Scientist: The target is an ArsR/SmtB family metalloregulator transcription factor from Vibrio, possibly just one domain: MQDIFEALSDPHRRKILDMLKHGELCSSDIASQLDITPASVTHHLNKLRSANLIIKTRKGRNIYYTVHTSLMEDVLTYMYSLIDTKGLK

The starting binder is a nanobody, numbered sequentially along its chain rather than by an antibody scheme: EVQLAESGGGLVEPGGSLRLSCAASGRSISGGLLGWGRQAPGKQRELVATIDMFGTTEYVDSVKGRFTISRDNAKNTVYLQMNSLKPEDTAVYYCNAKWFNLSTGLQESWGQGTQVTVSS

Where does it sit?

Colleague: Mainly along the target's helical stretch from T69 to L82. The binder's CDR3 lies against target T69, E73, L76, T77 and Y80, while CDR2 reaches M1, D74, Y78 and the loop residue L88. Every structure and effect on binding here is computed, not measured. The starting design is the current lead.

Scientist: Take G31T, K98Y and L102T. Binder G31 grazes target D74 and T77, K98 forms a salt bridge with D84, and L102 packs on T69 and E73, with a backbone hydrogen bond to E73. Is this a gain or a loss for binding?

Colleague: A predicted loss. No reliable pose emerges, so the new contacts are unknown. Tyrosine cannot keep lysine's salt bridge, which may contribute.

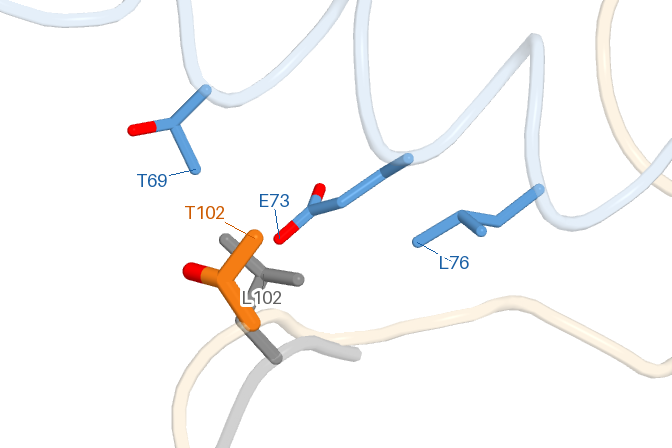
Binder replacement L102T near target T69, E73 and L76, with the old side chain gray, the new one orange and target residues blue. These views use one predicted model apiece and draw its polar contacts as dashes; only those that persist from model to model count as bonds in the text.

Scientist: Next come F100L, N101Y and L102A. Binder F100 packs on target L76 and Y80 and hydrogen-bonds through its backbone to T77, N101 brushes E73, and L102 meets T69 and E73. Would this variant bind less well?

Colleague: No, about as well in the prediction, so the current lead stays. L100 keeps the phenylalanine's contacts and Y101 packs on target E73. A102 loses its packing but retains the backbone bond, which needs no particular side chain.

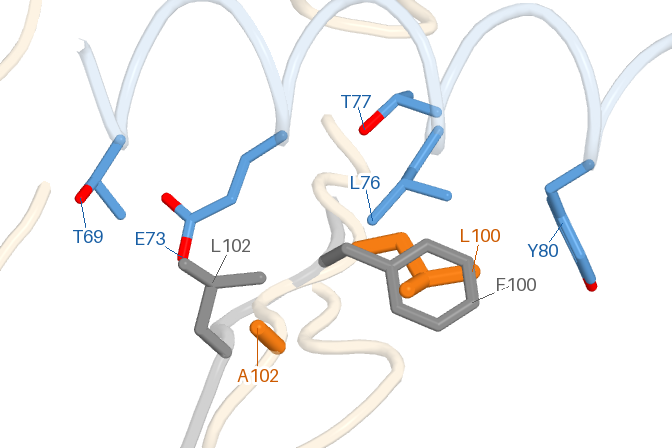
Binder F100L and L102A beside target T69, E73, L76, T77 and Y80.

Scientist: Now W99R, F100I and L102R. Binder W99 only skims target T77, with F100 and L102 placed as before. Do these undermine what the current lead does well?

Colleague: No, they are predicted to build on it, and this becomes the current lead. R99 forms a salt bridge with target D74, I100 packs on L76 and T77, and R102 on T69. Both backbone bonds survive, though binder L33 loses target Y80 and binder E58 loosens from L88. Positive charge plausibly suits this acidic patch, but no single replacement can take the credit.

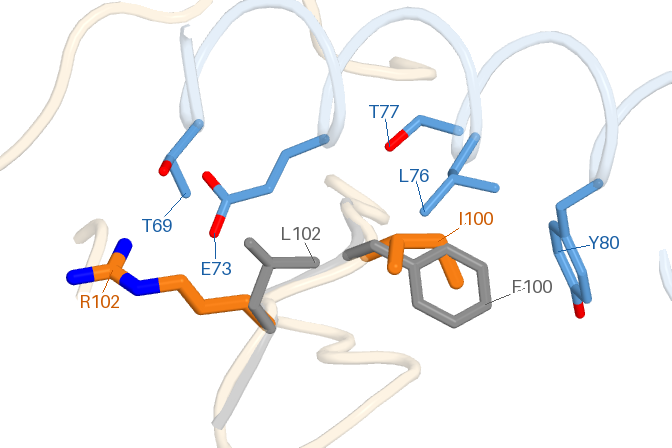
Binder F100I and L102R beside target T69, E73, L76, T77 and Y80.

Scientist: What of G31D, I100V and L106Y? Binder G31 lies near target D74 and T77, I100 packs on L76 and T77, and L106 on Y80. Gain or loss?

Colleague: A large predicted loss, with no dependable pose. Aspartate may be repelled by target D74, valine offers less packing surface, and tyrosine may crowd Y80. These possibilities cannot be separated.

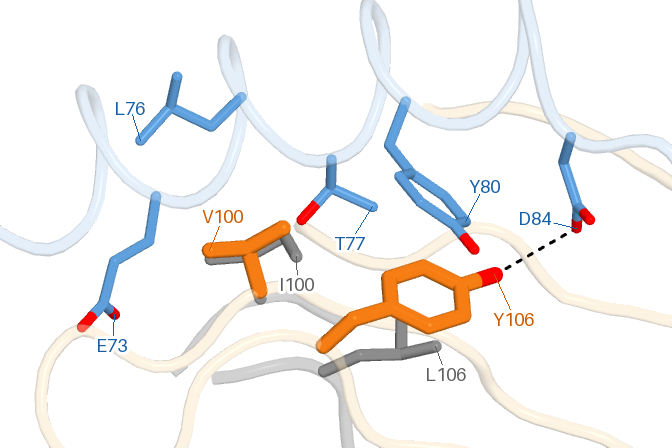
Binder I100V and L106Y with target E73, L76, T77, Y80 and D84.

Scientist: Consider F54L, R99H and I100F. Binder F54 rests on target M1 and Y78, R99 pairs with D74, and I100 sits on L76 and T77. Would binding be weaker?

Colleague: No, it is expected to be similar, and the current lead stands. L54 keeps both partners, H99 loses the bridge, and F100 packs on target E73, L76 and Y80. Binder R27 picks up target D74 and binder L33 regains Y80, perhaps compensating.

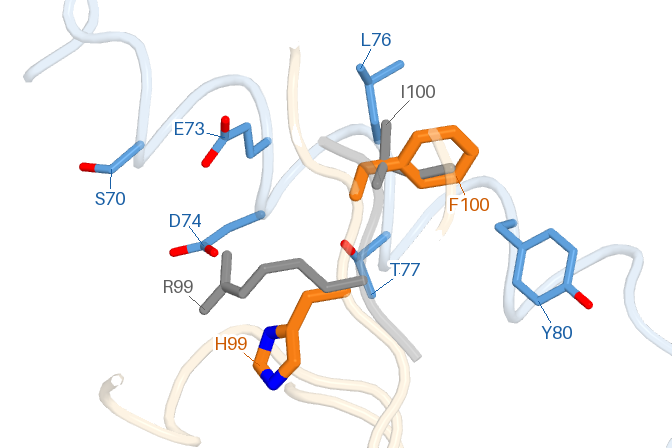
Binder I100F and R99H among target S70, E73, D74, L76, T77 and Y80.

Scientist: Then F54S, Y59R and R99M. Binder F54 covers target M1 and Y78, Y59 grazes L88, and R99 bridges to D74. Does this undermine the current lead?

Colleague: Yes, by the prediction. S54 hardly reaches target Y78, R59 has no stable partner, and M99 only brushes T77, although binder V60 packs on L88. Losing hydrophobic cover and a charge pair together is a likely cost.

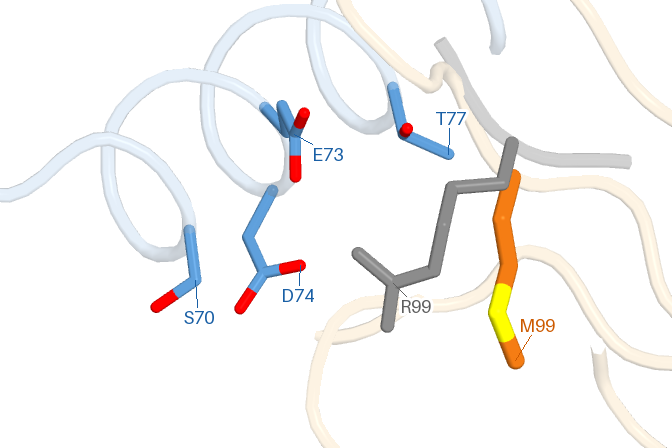
Binder R99M near target S70, E73, D74 and T77.

Scientist: How about M53Y and L106W? Binder M53 packs on target M1 and D74, and L106 on Y80. A gain or a loss, in your view?

Colleague: A computed loss, without a trustworthy pose. Both exchange a flexible side chain for a bulky ring, so crowding is possible at either place.

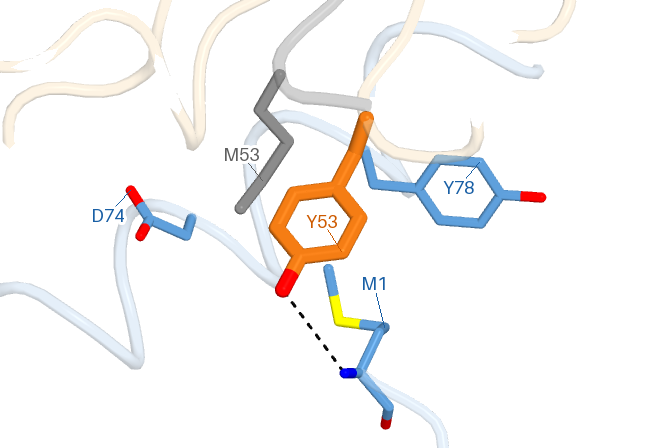
Binder M53Y near target M1, D74 and Y78.

Scientist: Next are F54L, R99W and N101L. Binder F54 contacts target M1 and Y78, R99 pairs with D74, and N101 skims E73. Would this bind less well?

Colleague: No, predicted binding is about level, so nothing is carried forward. L54 again keeps its partners, W99 gives up the bridge, and L101 packs on target E73. Position 54 apparently needs no ring, and the bridge is dispensable in this combination.

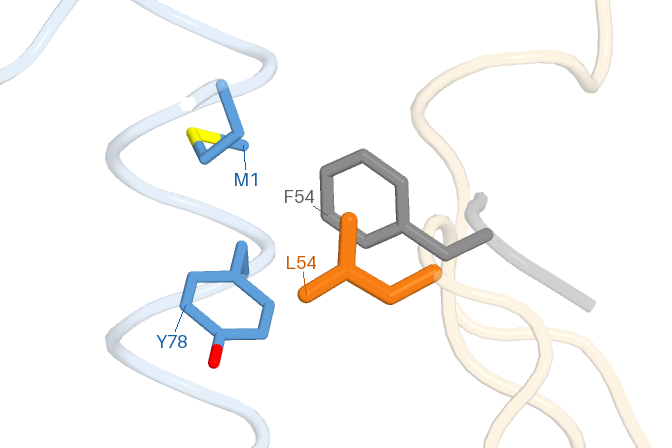
Binder F54L beside target M1 and Y78.

Scientist: Take R27E, F54I and L106Y. Binder R27 forms a salt bridge with target E73, F54 packs on M1 and Y78, and L106 on Y80. Do they undermine the current lead?

Colleague: Yes, in the model, and the pose is uncertain. The charge reversal could set glutamate against target E73. An aromatic residue at binder 106 also accompanies another decline, though never as the only change.

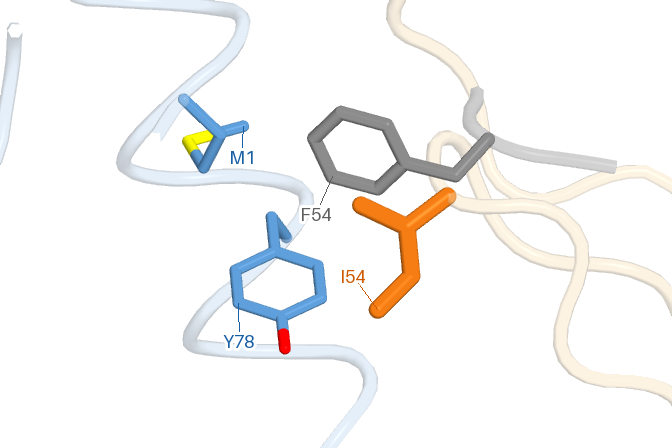
Binder F54I with target M1 and Y78.

Scientist: Now M53K, E58V and R99Q. Binder M53 lies on target M1 and D74, E58 just reaches L88, and R99 bridges to D74. Gain or loss?

Colleague: A predicted loss. K53 packs on target M1 and Y78, V58 on L88 and K89, and binder L47 on L88, while Q99 merely grazes T77. The added loop packing seemingly cannot offset losing the bridge and placing lysine among largely nonpolar neighbours.

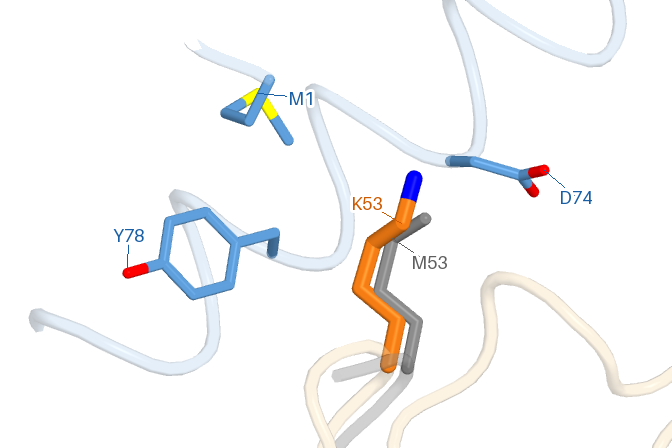
Binder M53K near target M1, D74 and Y78.

Scientist: What about G32R and E58Q? Binder G32 lightly touches target T77, and E58 does the same at L88. Would this variant bind less well?

Colleague: No, it is predicted to bind better, and becomes the current lead. Q58 packs on target L88, while R32 still only brushes T77. Binder R99 now bridges to both target E73 and D74 and hydrogen-bonds to the backbone of S70, as binder R27 leaves E73. That rearrangement may matter, as may a more positive binder facing an acidic surface.

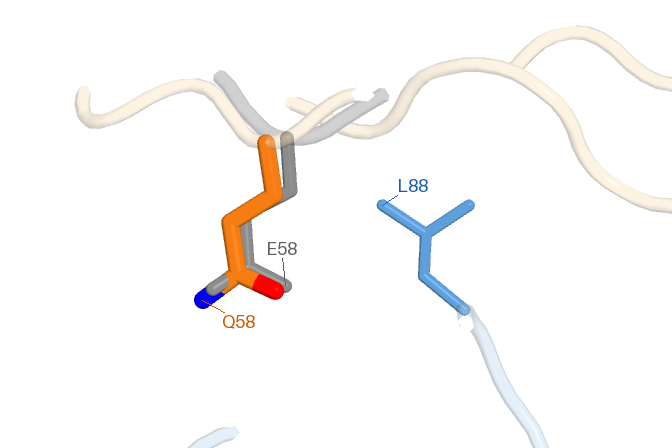
Binder E58Q beside target L88.

Scientist: Then G31M, M53A and N101Y. Binder G31 skims target D74 and T77, M53 now packs on D74 and Y78, and N101 grazes E73. Do these undermine the current lead?

Colleague: No, the prediction has them building on it, so this is now the current lead. M31 packs on target D74, A53 has no lasting contact, Y101 only skims E73, and binder D52 leaves Y78. Methionine at 31 may use space vacated at 53, but the contacts do not really explain the gain.

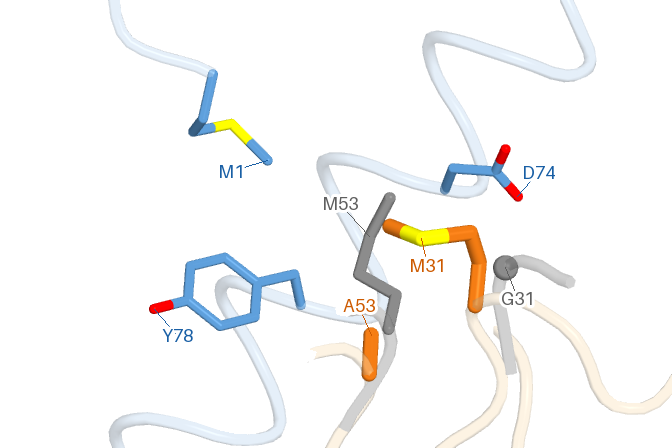
Binder G31M and M53A near target M1, D74 and Y78.

Scientist: Consider M31K, L33S and L106W. Binder M31 rests on target D74, L33 on Y80 and S81, and L106 on Y80. Is that a gain or a loss?

Colleague: A large predicted loss, with no credible pose. Both leucines against target Y80 change at once, which may disrupt packing there. Lysine at 31 might seem suited to target D74, but this variant gives that idea no support.

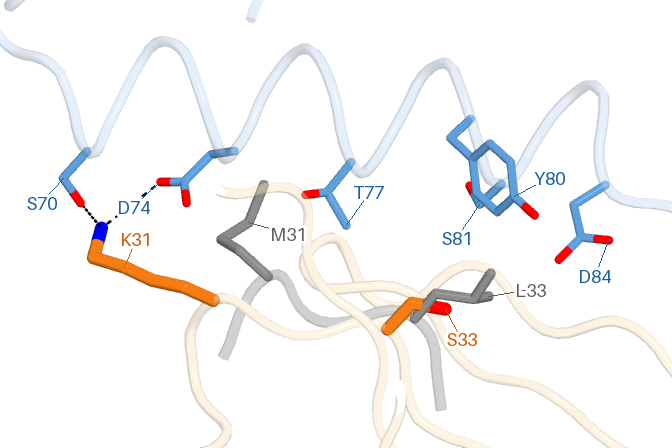
Binder M31K and L33S with target S70, D74, T77, Y80, S81 and D84.

Scientist: Next, R32K, K98R and R99Y. Binder R32 brushes target T77, K98 pairs with D84, and R99 engages S70, E73 and D74. Would binding be weaker?

Colleague: Yes, much weaker in the prediction. R98 keeps the bridge to target D84 and K32 stays peripheral, but Y99 only grazes T77. Binder I100 loses target Y80 and binder R102 loses T69, while binder R27 returns to E73. Losing the network around R99 is the likeliest cause.

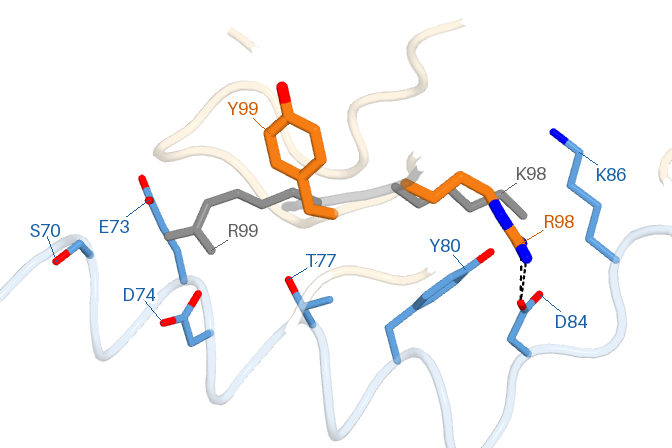
Binder K98R and R99Y among target S70, E73, D74, T77, Y80, D84 and K86.

Scientist: Take L33S with R99L. Binder L33 packs on target Y80 and S81, and R99 holds S70, E73 and D74. Does this undermine the current lead?

Colleague: Yes, severely, as modelled. S33 hardly meets target S81, and L99 can make neither salt bridges nor side-chain hydrogen bonds. Binder R27 moves in on target S70, E73 and D74, apparently without making up the difference. Either replacement could contribute.

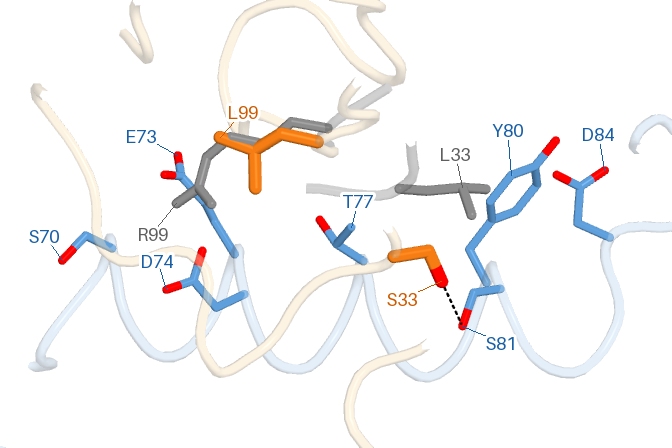
Binder R99L and L33S with target S70, E73, D74, T77, Y80, S81 and D84.

Scientist: Now L33G, F54V and S103D. Binder L33 lies on target Y80 and S81, F54 on M1 and Y78, and S103 has no regular partner. Gain or loss?

Colleague: A predicted gain, making this the current lead. G33 only brushes target S81, V54 packs on Y78 and L82, and D103 stays uninvolved. Binder M31 adds packing on target M1 and V75 and a backbone-to-backbone hydrogen bond with Y78, while binder V60 and I100 lose packing on L88 and T77, respectively. Smaller side chains may let CDR1 settle closer. Leucine at 33 is evidently not essential here.

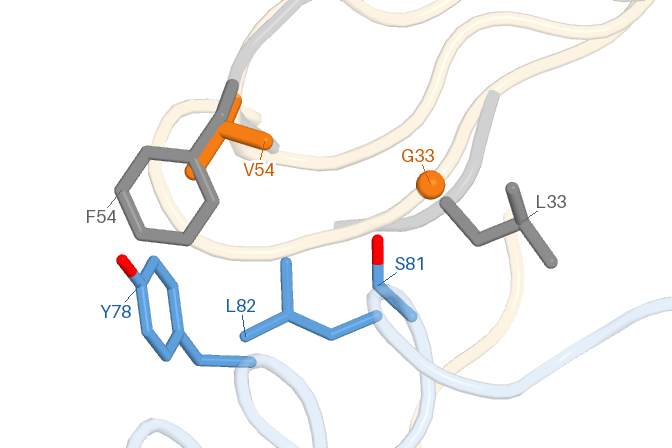
Binder F54V and L33G near target Y78, S81 and L82, with the old binder laid onto the new pose.

Scientist: What of G33S, R99Q and I100L? Binder G33 skims target S81, R99 engages S70, E73 and D74, and I100 packs on L76 and Y80 with a backbone bond to T77. Would this bind less well?

Colleague: Yes, it is expected to. S33 hydrogen-bonds to target S81, Q99 to D74, T77 and the backbone of E73, and L100 adds packing on T77. Binder R27 and R32 take up the target's acids, but binder M31, L47 and D52 lose target V75, G87 and S81, respectively. Neutral hydrogen bonds may not replace arginine's charge pairs, and serine may hinder the close fit.

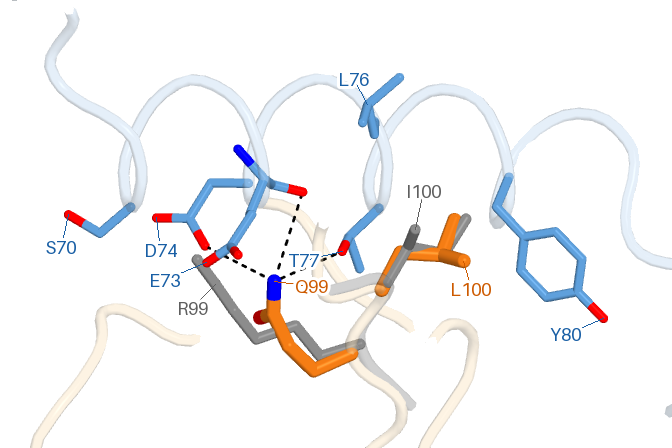
Binder I100L and R99Q among target S70, E73, D74, L76, T77 and Y80.

Scientist: Consider M31G, R32G and R99H. Binder M31 packs on target M1, D74, V75 and Y78, R32 grazes T77 and S81, and R99 holds S70, E73 and D74. Do these undermine the current lead?

Colleague: Yes, with a large predicted drop. G31 keeps only the backbone bond to target Y78, and G32 brushes T77. H99 packs along target E73, D74 and T77 and hydrogen-bonds to the latter two, but forms no salt bridge. Other contacts shift too. Losing methionine's packing along with both arginines probably outweighs anything gained.

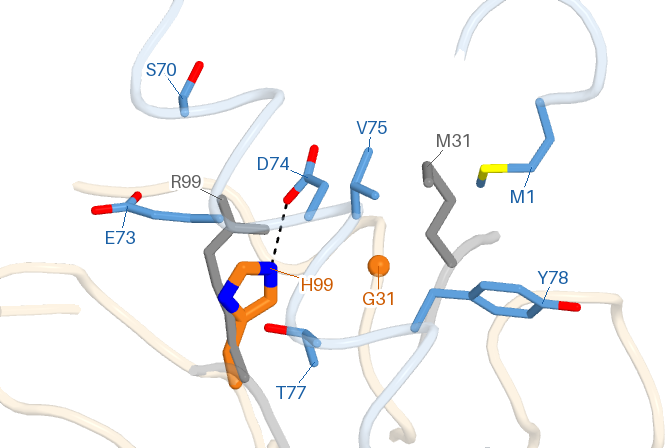
Binder R99H and M31G with target M1, S70, E73, D74, V75, T77 and Y78.

Scientist: Which design comes out best overall?

Colleague: The one completed by L33G, F54V and S103D. It also carries G31M, G32R, M53A, E58Q, W99R, F100I, N101Y and L102R, and is predicted to bind far better than the start, with a confidently modelled interface. Its sequence is: EVQLAESGGGLVEPGGSLRLSCAASGRSISMRGLGWGRQAPGKQRELVATIDAVGTTQYVDSVKGRFTISRDNAKNTVYLQMNSLKPEDTAVYYCNAKRIYRDTGLQESWGQGTQVTVSS

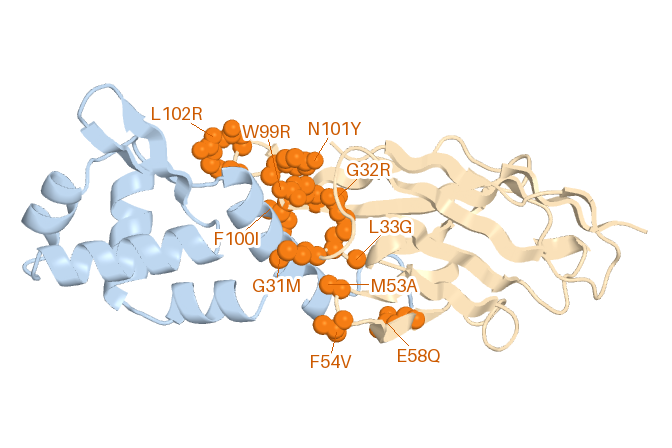
The whole final complex, with the target pale blue, the binder pale orange and side chains that differ from the start as orange spheres.

Scientist: So what does this target want from a binder?

Colleague: The predictions favor positive charge against its acids: arginine at binder 99 for target E73 and D74, and lysine at 98 for D84. Once R99 reaches both acids, every variant replacing it fares worse, though always alongside other changes.

They also favor hydrophobic packing along the helix: methionine at binder 31 against target M1, V75 and Y78, valine at 54 against Y78 and L82, isoleucine or similar at 100 against L76 and Y80, and leucine at 106 against Y80. Binder 100 and 102 supply backbone bonds to target T77 and E73, and small residues at 33 and 53 seem to allow a close fit.

More tentatively, since replacements come in groups, the predictions argue against large rings at binder 53 or 106, serine at 33 or 54, polar or charged residues at 31, and negative charge facing target E73 and D74.